Interviewer: The target is a bacterial YlxR domain-containing protein: MNKQKGKRVRHIPQRTCVGCRQINDKRELVRVVRTPEGVQIDRTGKLAGRGAYLHALRSCWIKGLKGALANALKTQLSSQDQALLESFLAELPEESELEETS

The starting binder is a nanobody: EVQLVESGGGLVQAGGSLRLSCAASGFTIEGKTMGWYRQAPGKQRVVVASILEGAPPRYANSVKGRFTISRDNAKNTVYLQMNSLKPEDTAVYYCARIRSGSKGGRVSWGQGTQVTVSS

Predicted starting complex, target first:
Amino acid sequence: MNKQKGKRVRHIPQRTCVGCRQINDKRELVRVVRTPEGVQIDRTGKLAGRGAYLHALRSCWIKGLKGALANALKTQLSSQDQALLESFLAELPEESELEETS
Amino acid sequence: EVQLVESGGGLVQAGGSLRLSCAASGFTIEGKTMGWYRQAPGKQRVVVASILEGAPPRYANSVKGRFTISRDNAKNTVYLQMNSLKPEDTAVYYCARIRSGSKGGRVSWGQGTQVTVSS
Repeated sequence: MNKQKGKRVRHIPQRTCVGCRQINDKRELVRVVRTPEGVQIDRTGKLAGRGAYLHALRSCWIKGLKGALANALKTQLSSQDQALLESFLAELPEESELEETS
Repeated sequence: EVQLVESGGGLVQAGGSLRLSCAASGFTIEGKTMGWYRQAPGKQRVVVASILEGAPPRYANSVKGRFTISRDNAKNTVYLQMNSLKPEDTAVYYCARIRSGSKGGRVSWGQGTQVTVSS
């Protein structure tokens, strides 16, 4: 395998999780987008608007809802925005790692 | 009534592939966390993979790189593509609606599909 060719092709955009402030491959994060209709989860990666990123972890989403997300999106979260984001949080599994247990 | 129906299991030689399907009825899978569990003989049922649209899929370490979970919301169906199968993957595989929090006992299960991997 030509390692020089592979290195140049493998640049992956990085983003900061607004909950924990760590930098990760954007493909490992959930994008939340400010739109004229309110805040939405960007399920396709193609929604237009100011975006912010969070790990799909309950701890990051709790911090996001406490203010980090509103700050990153330069907006206040309406009650409807809050409800949408909380419904997504409720779908996130417990933070225990996926592992085989006895 | 909520039903989850798994299919696609069978007998396969080590190194082979299978694609499991899970047809859901009585609820829509869109926006919900769905997953695959497996239970080997004499063992507890353990999670193999989970999917929530908008988040990256999650996998047990033992199957990363070999298994791929996916969904088709229009068909209300979840899939598990299993490649490079090993004898230790032998188990009954269950599709599940996964819920977080203290209500974890509210996980809905299908009846399962047997996967047997011969050496």

Where do they meet?

Designer: The structures are modeled, so every effect on binding is a prediction rather than a measurement. Numbering is sequential along each chain, with no antibody scheme.

The site centers on the target's Glu91, in a helix. The binder's Thr33 hydrogen-bonds to it, Arg97 forms a salt bridge with it, Lys32 rests against it, and Leu52 touches both it and target Phe88. Binder Glu53 meets target Arg43, binder Pro56 meets target Glu28, and the framework contacts the target's acidic tail.

Interviewer: What does Arg58Ala do in the binder's CDR2?

Designer: Predicted binding is weaker. The arginine lies against target Leu98, and with alanine the binder has no reliable placement. A methyl group is probably too short to keep that contact.

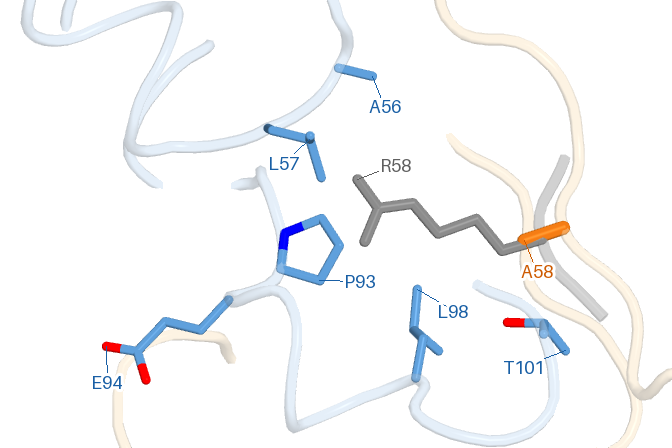
Arg58Ala is shown near target Pro93 and Leu98, with the old side chain gray, the new one orange and target residues blue. Dashes in these pictures mark polar contacts in a single prediction; the discussion ignores those that don't recur across predictions.

Interviewer: And Ser100Gly, in CDR3?

Designer: This mutant is a better predicted binder and becomes the baseline. Serine hydrogen-bonds to the target's Arg58 and Leu92 backbone and touches its Pro93, whereas glycine only grazes target Arg58, Ala90 and Leu92. Those lost contacts don't explain a gain, though glycine may let the loop bend more comfortably.

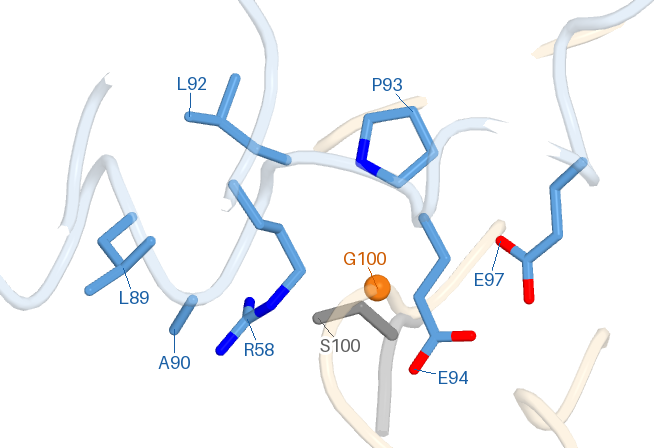
Ser100Gly is shown with target Arg58, Ala90, Leu92 and Pro93.

Interviewer: How does Pro57Ile in CDR2 fare?

Designer: Predicted binding is improved, so it joins Ser100Gly in the baseline. Neither residue keeps a steady contact with the target. The effect may be indirect, since removing proline's ring frees the backbone.

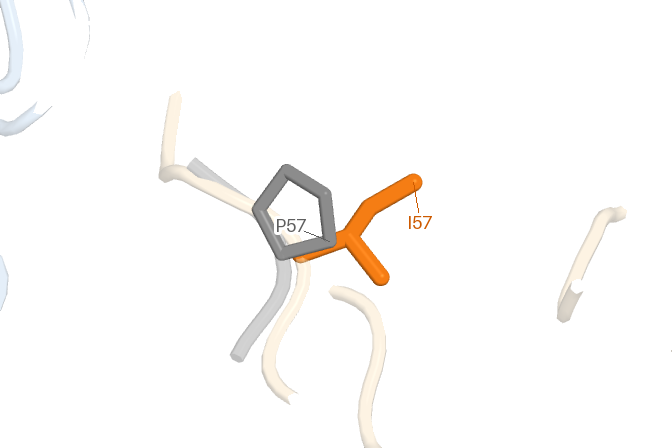
Pro57Ile is shown with no target residue close enough to draw.

Interviewer: What about Leu52Met in the same loop?

Designer: It is strongly disfavored by the calculation. Leucine fits against target Phe88 and Glu91, while the mutant finds no convincing pose. Both side chains are hydrophobic, which suggests that leucine's branched shape matters.

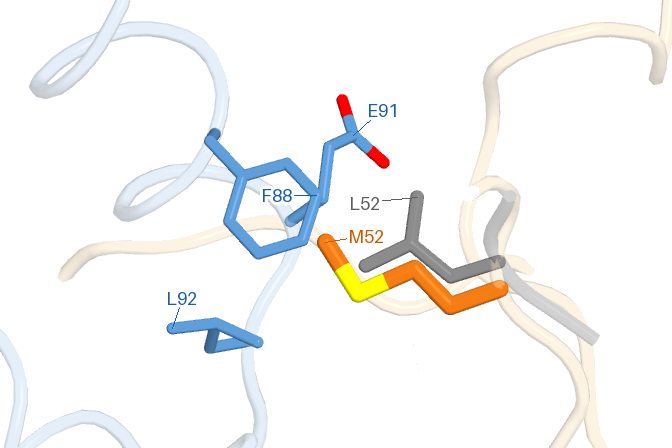
Leu52Met is shown with target Phe88, Glu91 and Leu92.

Interviewer: And Pro56Trp, also in CDR2?

Designer: Predicted binding is much weaker. Proline rests on target Glu28, and with tryptophan the arrangement of the complex becomes uncertain. The large ring may not fit, or the loop may need proline's rigidity.

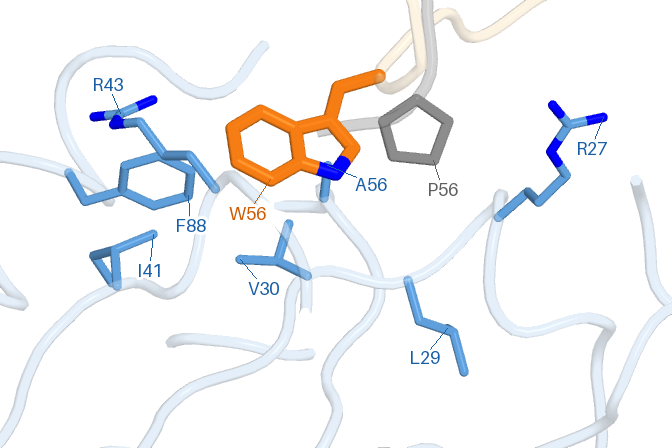
Pro56Trp is shown with target Arg27, Val30, Ile41, Arg43 and Phe88.

Interviewer: What happens with Pro56Val?

Designer: It too is a far poorer predicted binder, with no dependable pose to show whether the contact with target Glu28 survives. Valine is close to proline in size, so the loss of proline's ring is a likelier explanation for both mutants than bulk.

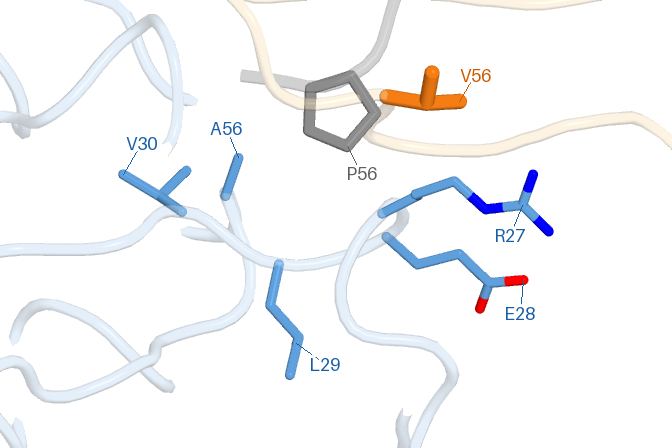
Pro56Val is shown with target Arg27, Glu28, Leu29 and Val30.

Interviewer: In CDR1, what does Gly31Lys do?

Designer: Predicted binding is sharply reduced. Glycine just brushes target Glu91, and the lysine mutant cannot be placed with confidence. There may be no room for a side chain, or its positive charge may be unwelcome near target Arg43.

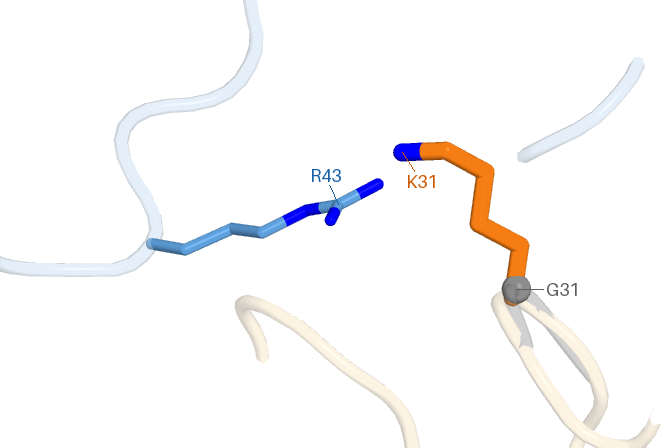
Gly31Lys is laid onto the earlier design's pose, beside target Arg43.

Interviewer: And Arg97Gly in CDR3?

Designer: That change is predicted to be very harmful. It removes the salt bridge to target Glu91 and leaves no clear binding arrangement. Pairing that acid with a positive side chain appears to anchor the interface.

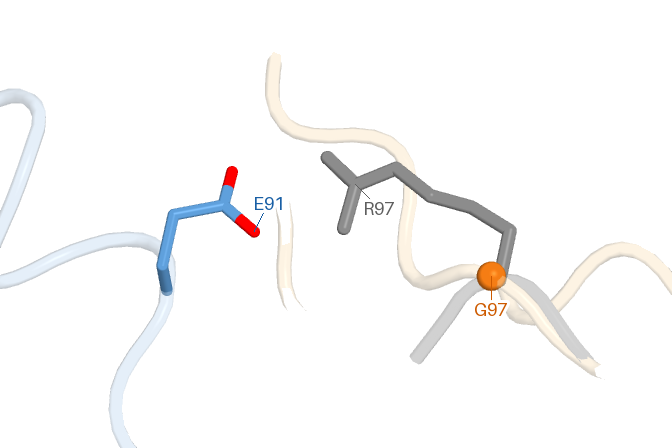
Arg97Gly is laid onto the earlier design's pose, beside target Glu91.

Interviewer: What about Lys32Tyr in CDR1?

Designer: The calculation strongly disfavors it. Lysine lies against target Glu91, while tyrosine yields no trustworthy pose. A flexible, positive side chain plausibly suits that acidic neighbor better than a bulky neutral ring.

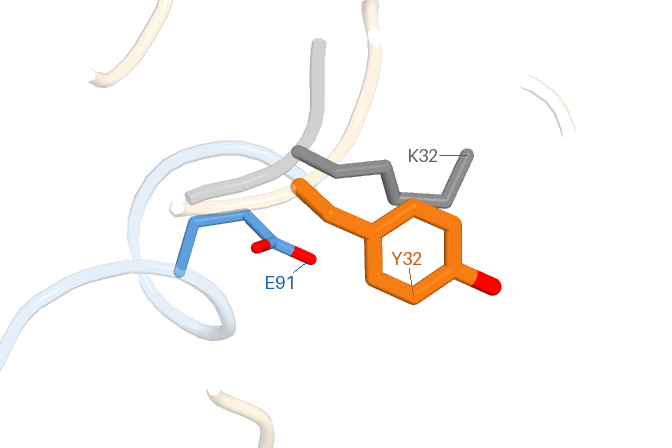
Lys32Tyr is laid onto the earlier design's pose, beside target Glu91.

Interviewer: Returning to CDR3, how does Gly100Tyr compare?

Designer: Predicted binding is far weaker, so glycine stays. Its light contacts with target Arg58, Ala90 and Leu92 give way to an unresolved pose. Glycine ranks above serine and far above tyrosine, which suggests that space here is tight.

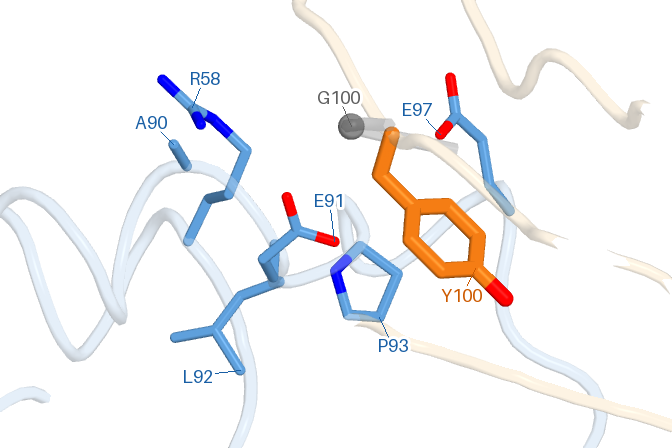
Gly100Tyr is shown with target Arg58, Ala90, Glu91 and Leu92.

Interviewer: And Arg58Phe in the binder's CDR2?

Designer: It is a poorer predicted binder. The pose shifts, and where arginine meets target Leu98, phenylalanine holds no lasting contact. With alanine also disfavored, arginine's reach or charge seems to matter more than bulk alone.

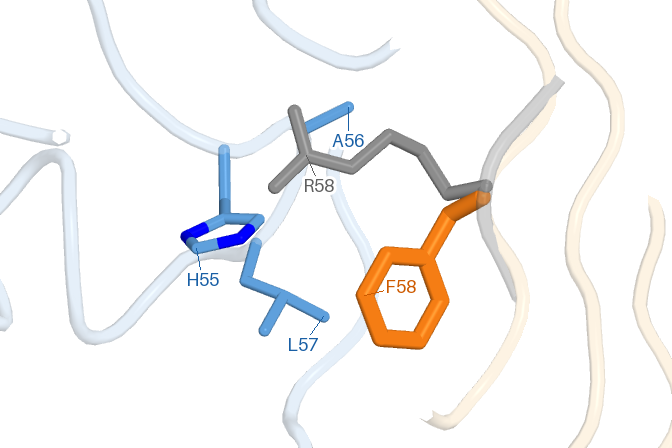
Arg58Phe is shown with target His55, Ala56 and Leu57, the old binder laid onto the new pose.

Interviewer: What does Lys103Arg do in CDR3?

Designer: Predicted binding is essentially unchanged, and the baseline keeps lysine. Neither residue engages the target consistently, and the positive charge is conserved, which probably explains the tolerance.

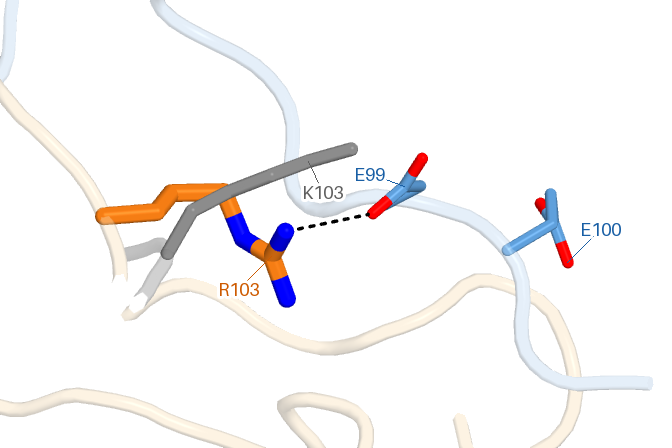
Lys103Arg is shown with target Glu99 and Glu100.

Interviewer: And Gly101Lys, in the same loop?

Designer: Predicted binding is reduced. Glycine has no steady partner, and lysine only skims target Arg58 and Glu94. Meanwhile, binder Thr33 loses a hydrogen bond to target Glu91, so the change may disturb the center of the site for little return.

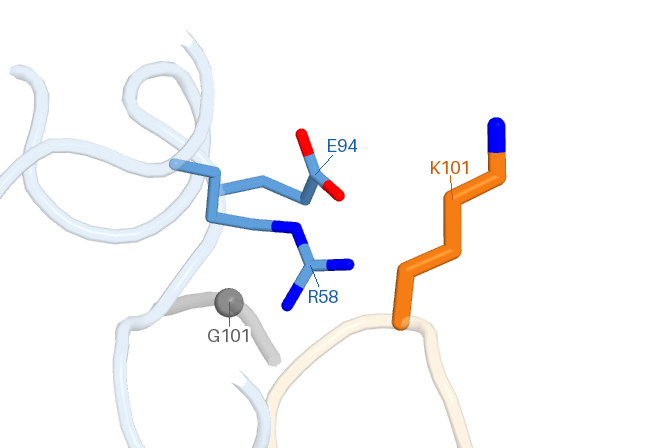
Gly101Lys is shown with target Arg58 and Glu94, the old binder laid onto the new pose.

Interviewer: What about its neighbor, Ser102Val?

Designer: It is predicted to be harmless, but with no clear gain it is not carried forward. Serine has no stable contact, whereas valine rests on target Glu97 and hydrogen-bonds to it through the backbone. The backbone of binder Lys103 also bonds to that glutamate, and binder Arg58 gains a salt bridge with target Glu28. Extra contacts need not mean stronger predicted binding.

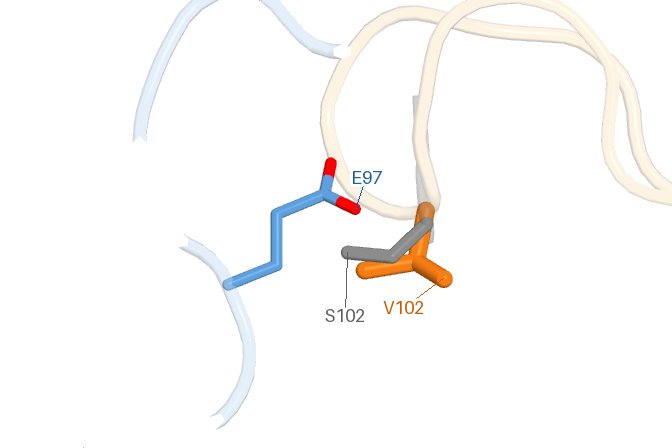
Ser102Val is shown with target Glu97.

Interviewer: How does Glu30Asp in CDR1 fare?

Designer: Predicted binding is stronger, and the change enters the baseline. Glutamate has no regular partner, but aspartate forms a salt bridge with target Arg43. The shorter side chain seems to position the same charge better. Binder Arg58 also picks up a contact with target Ser96.

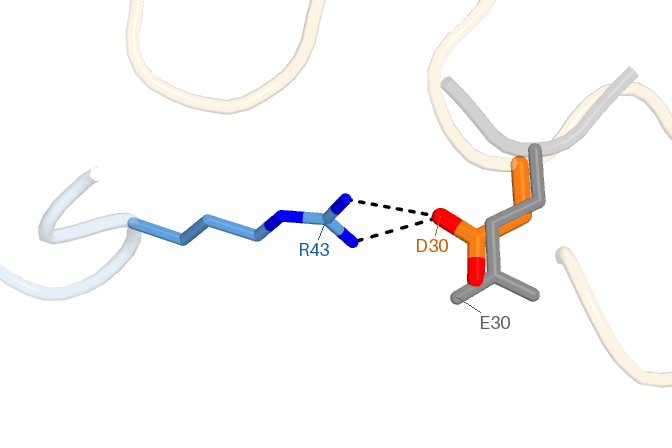
Glu30Asp is shown with target Arg43.

Interviewer: And Leu52Glu in CDR2?

Designer: This mutant is a much poorer predicted binder. Leucine's fit against target Phe88 and Glu91 is replaced by no credible pose. An acid probably suits neither the aromatic ring nor the like charge, and glutamate, like methionine, lacks leucine's shape.

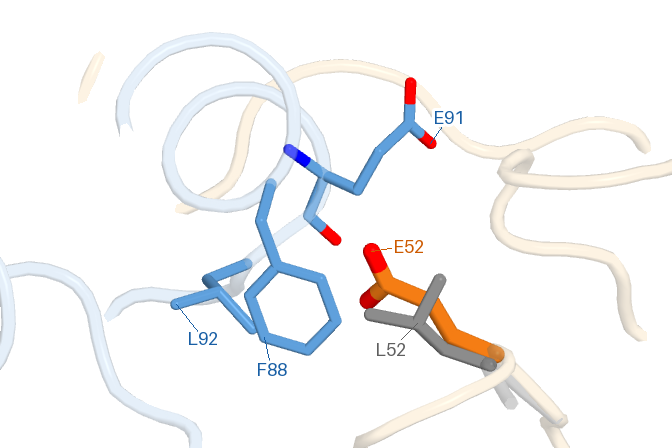
Leu52Glu is laid onto the earlier design's pose, with target Phe88, Glu91 and Leu92.

Interviewer: What does Gly31Lys do now that Asp30 sits beside it?

Designer: Again it is predicted to be very harmful. Glycine now lightly touches target Arg43 and Glu91, and lysine still leaves the binder's placement in doubt. The neighboring change apparently does nothing to accommodate it.

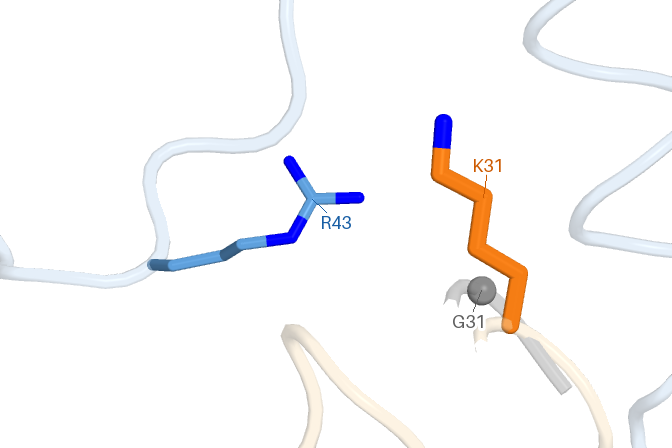
Gly31Lys is shown with target Arg43.

Interviewer: Which design ranks best overall?

Designer: The one combining Glu30Asp, Pro57Ile and Ser100Gly: EVQLVESGGGLVQAGGSLRLSCAASGFTIDGKTMGWYRQAPGKQRVVVASILEGAPIRYANSVKGRFTISRDNAKNTVYLQMNSLKPEDTAVYYCARIRGGSKGGRVSWGQGTQVTVSS

Its predicted binding is far stronger than the starting nanobody's, though confidence in the modeled interface is moderate. In this complex, binder Gly100 makes a backbone-to-backbone hydrogen bond with target Ala90, and binder Glu53 joins Asp30 in forming salt bridges with target Arg43.

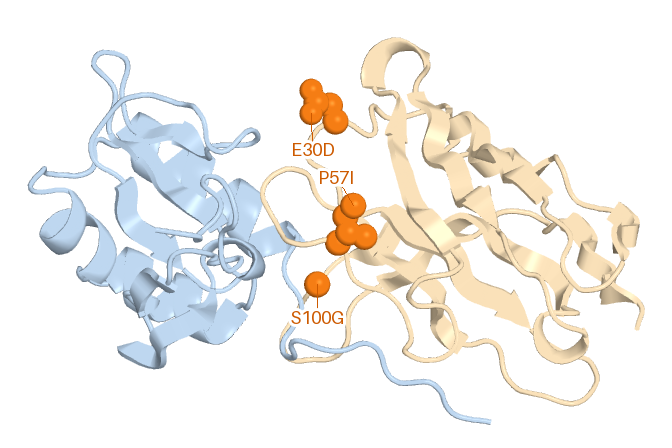
The whole final complex is shown with the target pale blue, the binder pale orange and the side chains that differ from the start as orange spheres.

Interviewer: So what does this target want from a binder?

Designer: The predictions favor surrounding target Glu91 with a positive Arg97, a hydrogen-bonding Thr33 and a branched, hydrophobic Leu52 that also covers target Phe88. They favor acids facing target Arg43, particularly aspartate at binder position 30. In CDR2 they prefer proline at 56 against target Glu28, isoleucine over proline at 57, and a long arginine at 58 along target Pro93, Ser96 and Leu98. Glycine is preferred at binder positions 31, 100 and 101, while 102 and 103 tolerate the changes tried.

They disfavor adding large side chains at those glycines, putting aromatic rings at binder positions 32, 56 or 58, and removing Arg97. Even similarly sized replacements for Leu52 or Pro56 are predicted to be very harmful.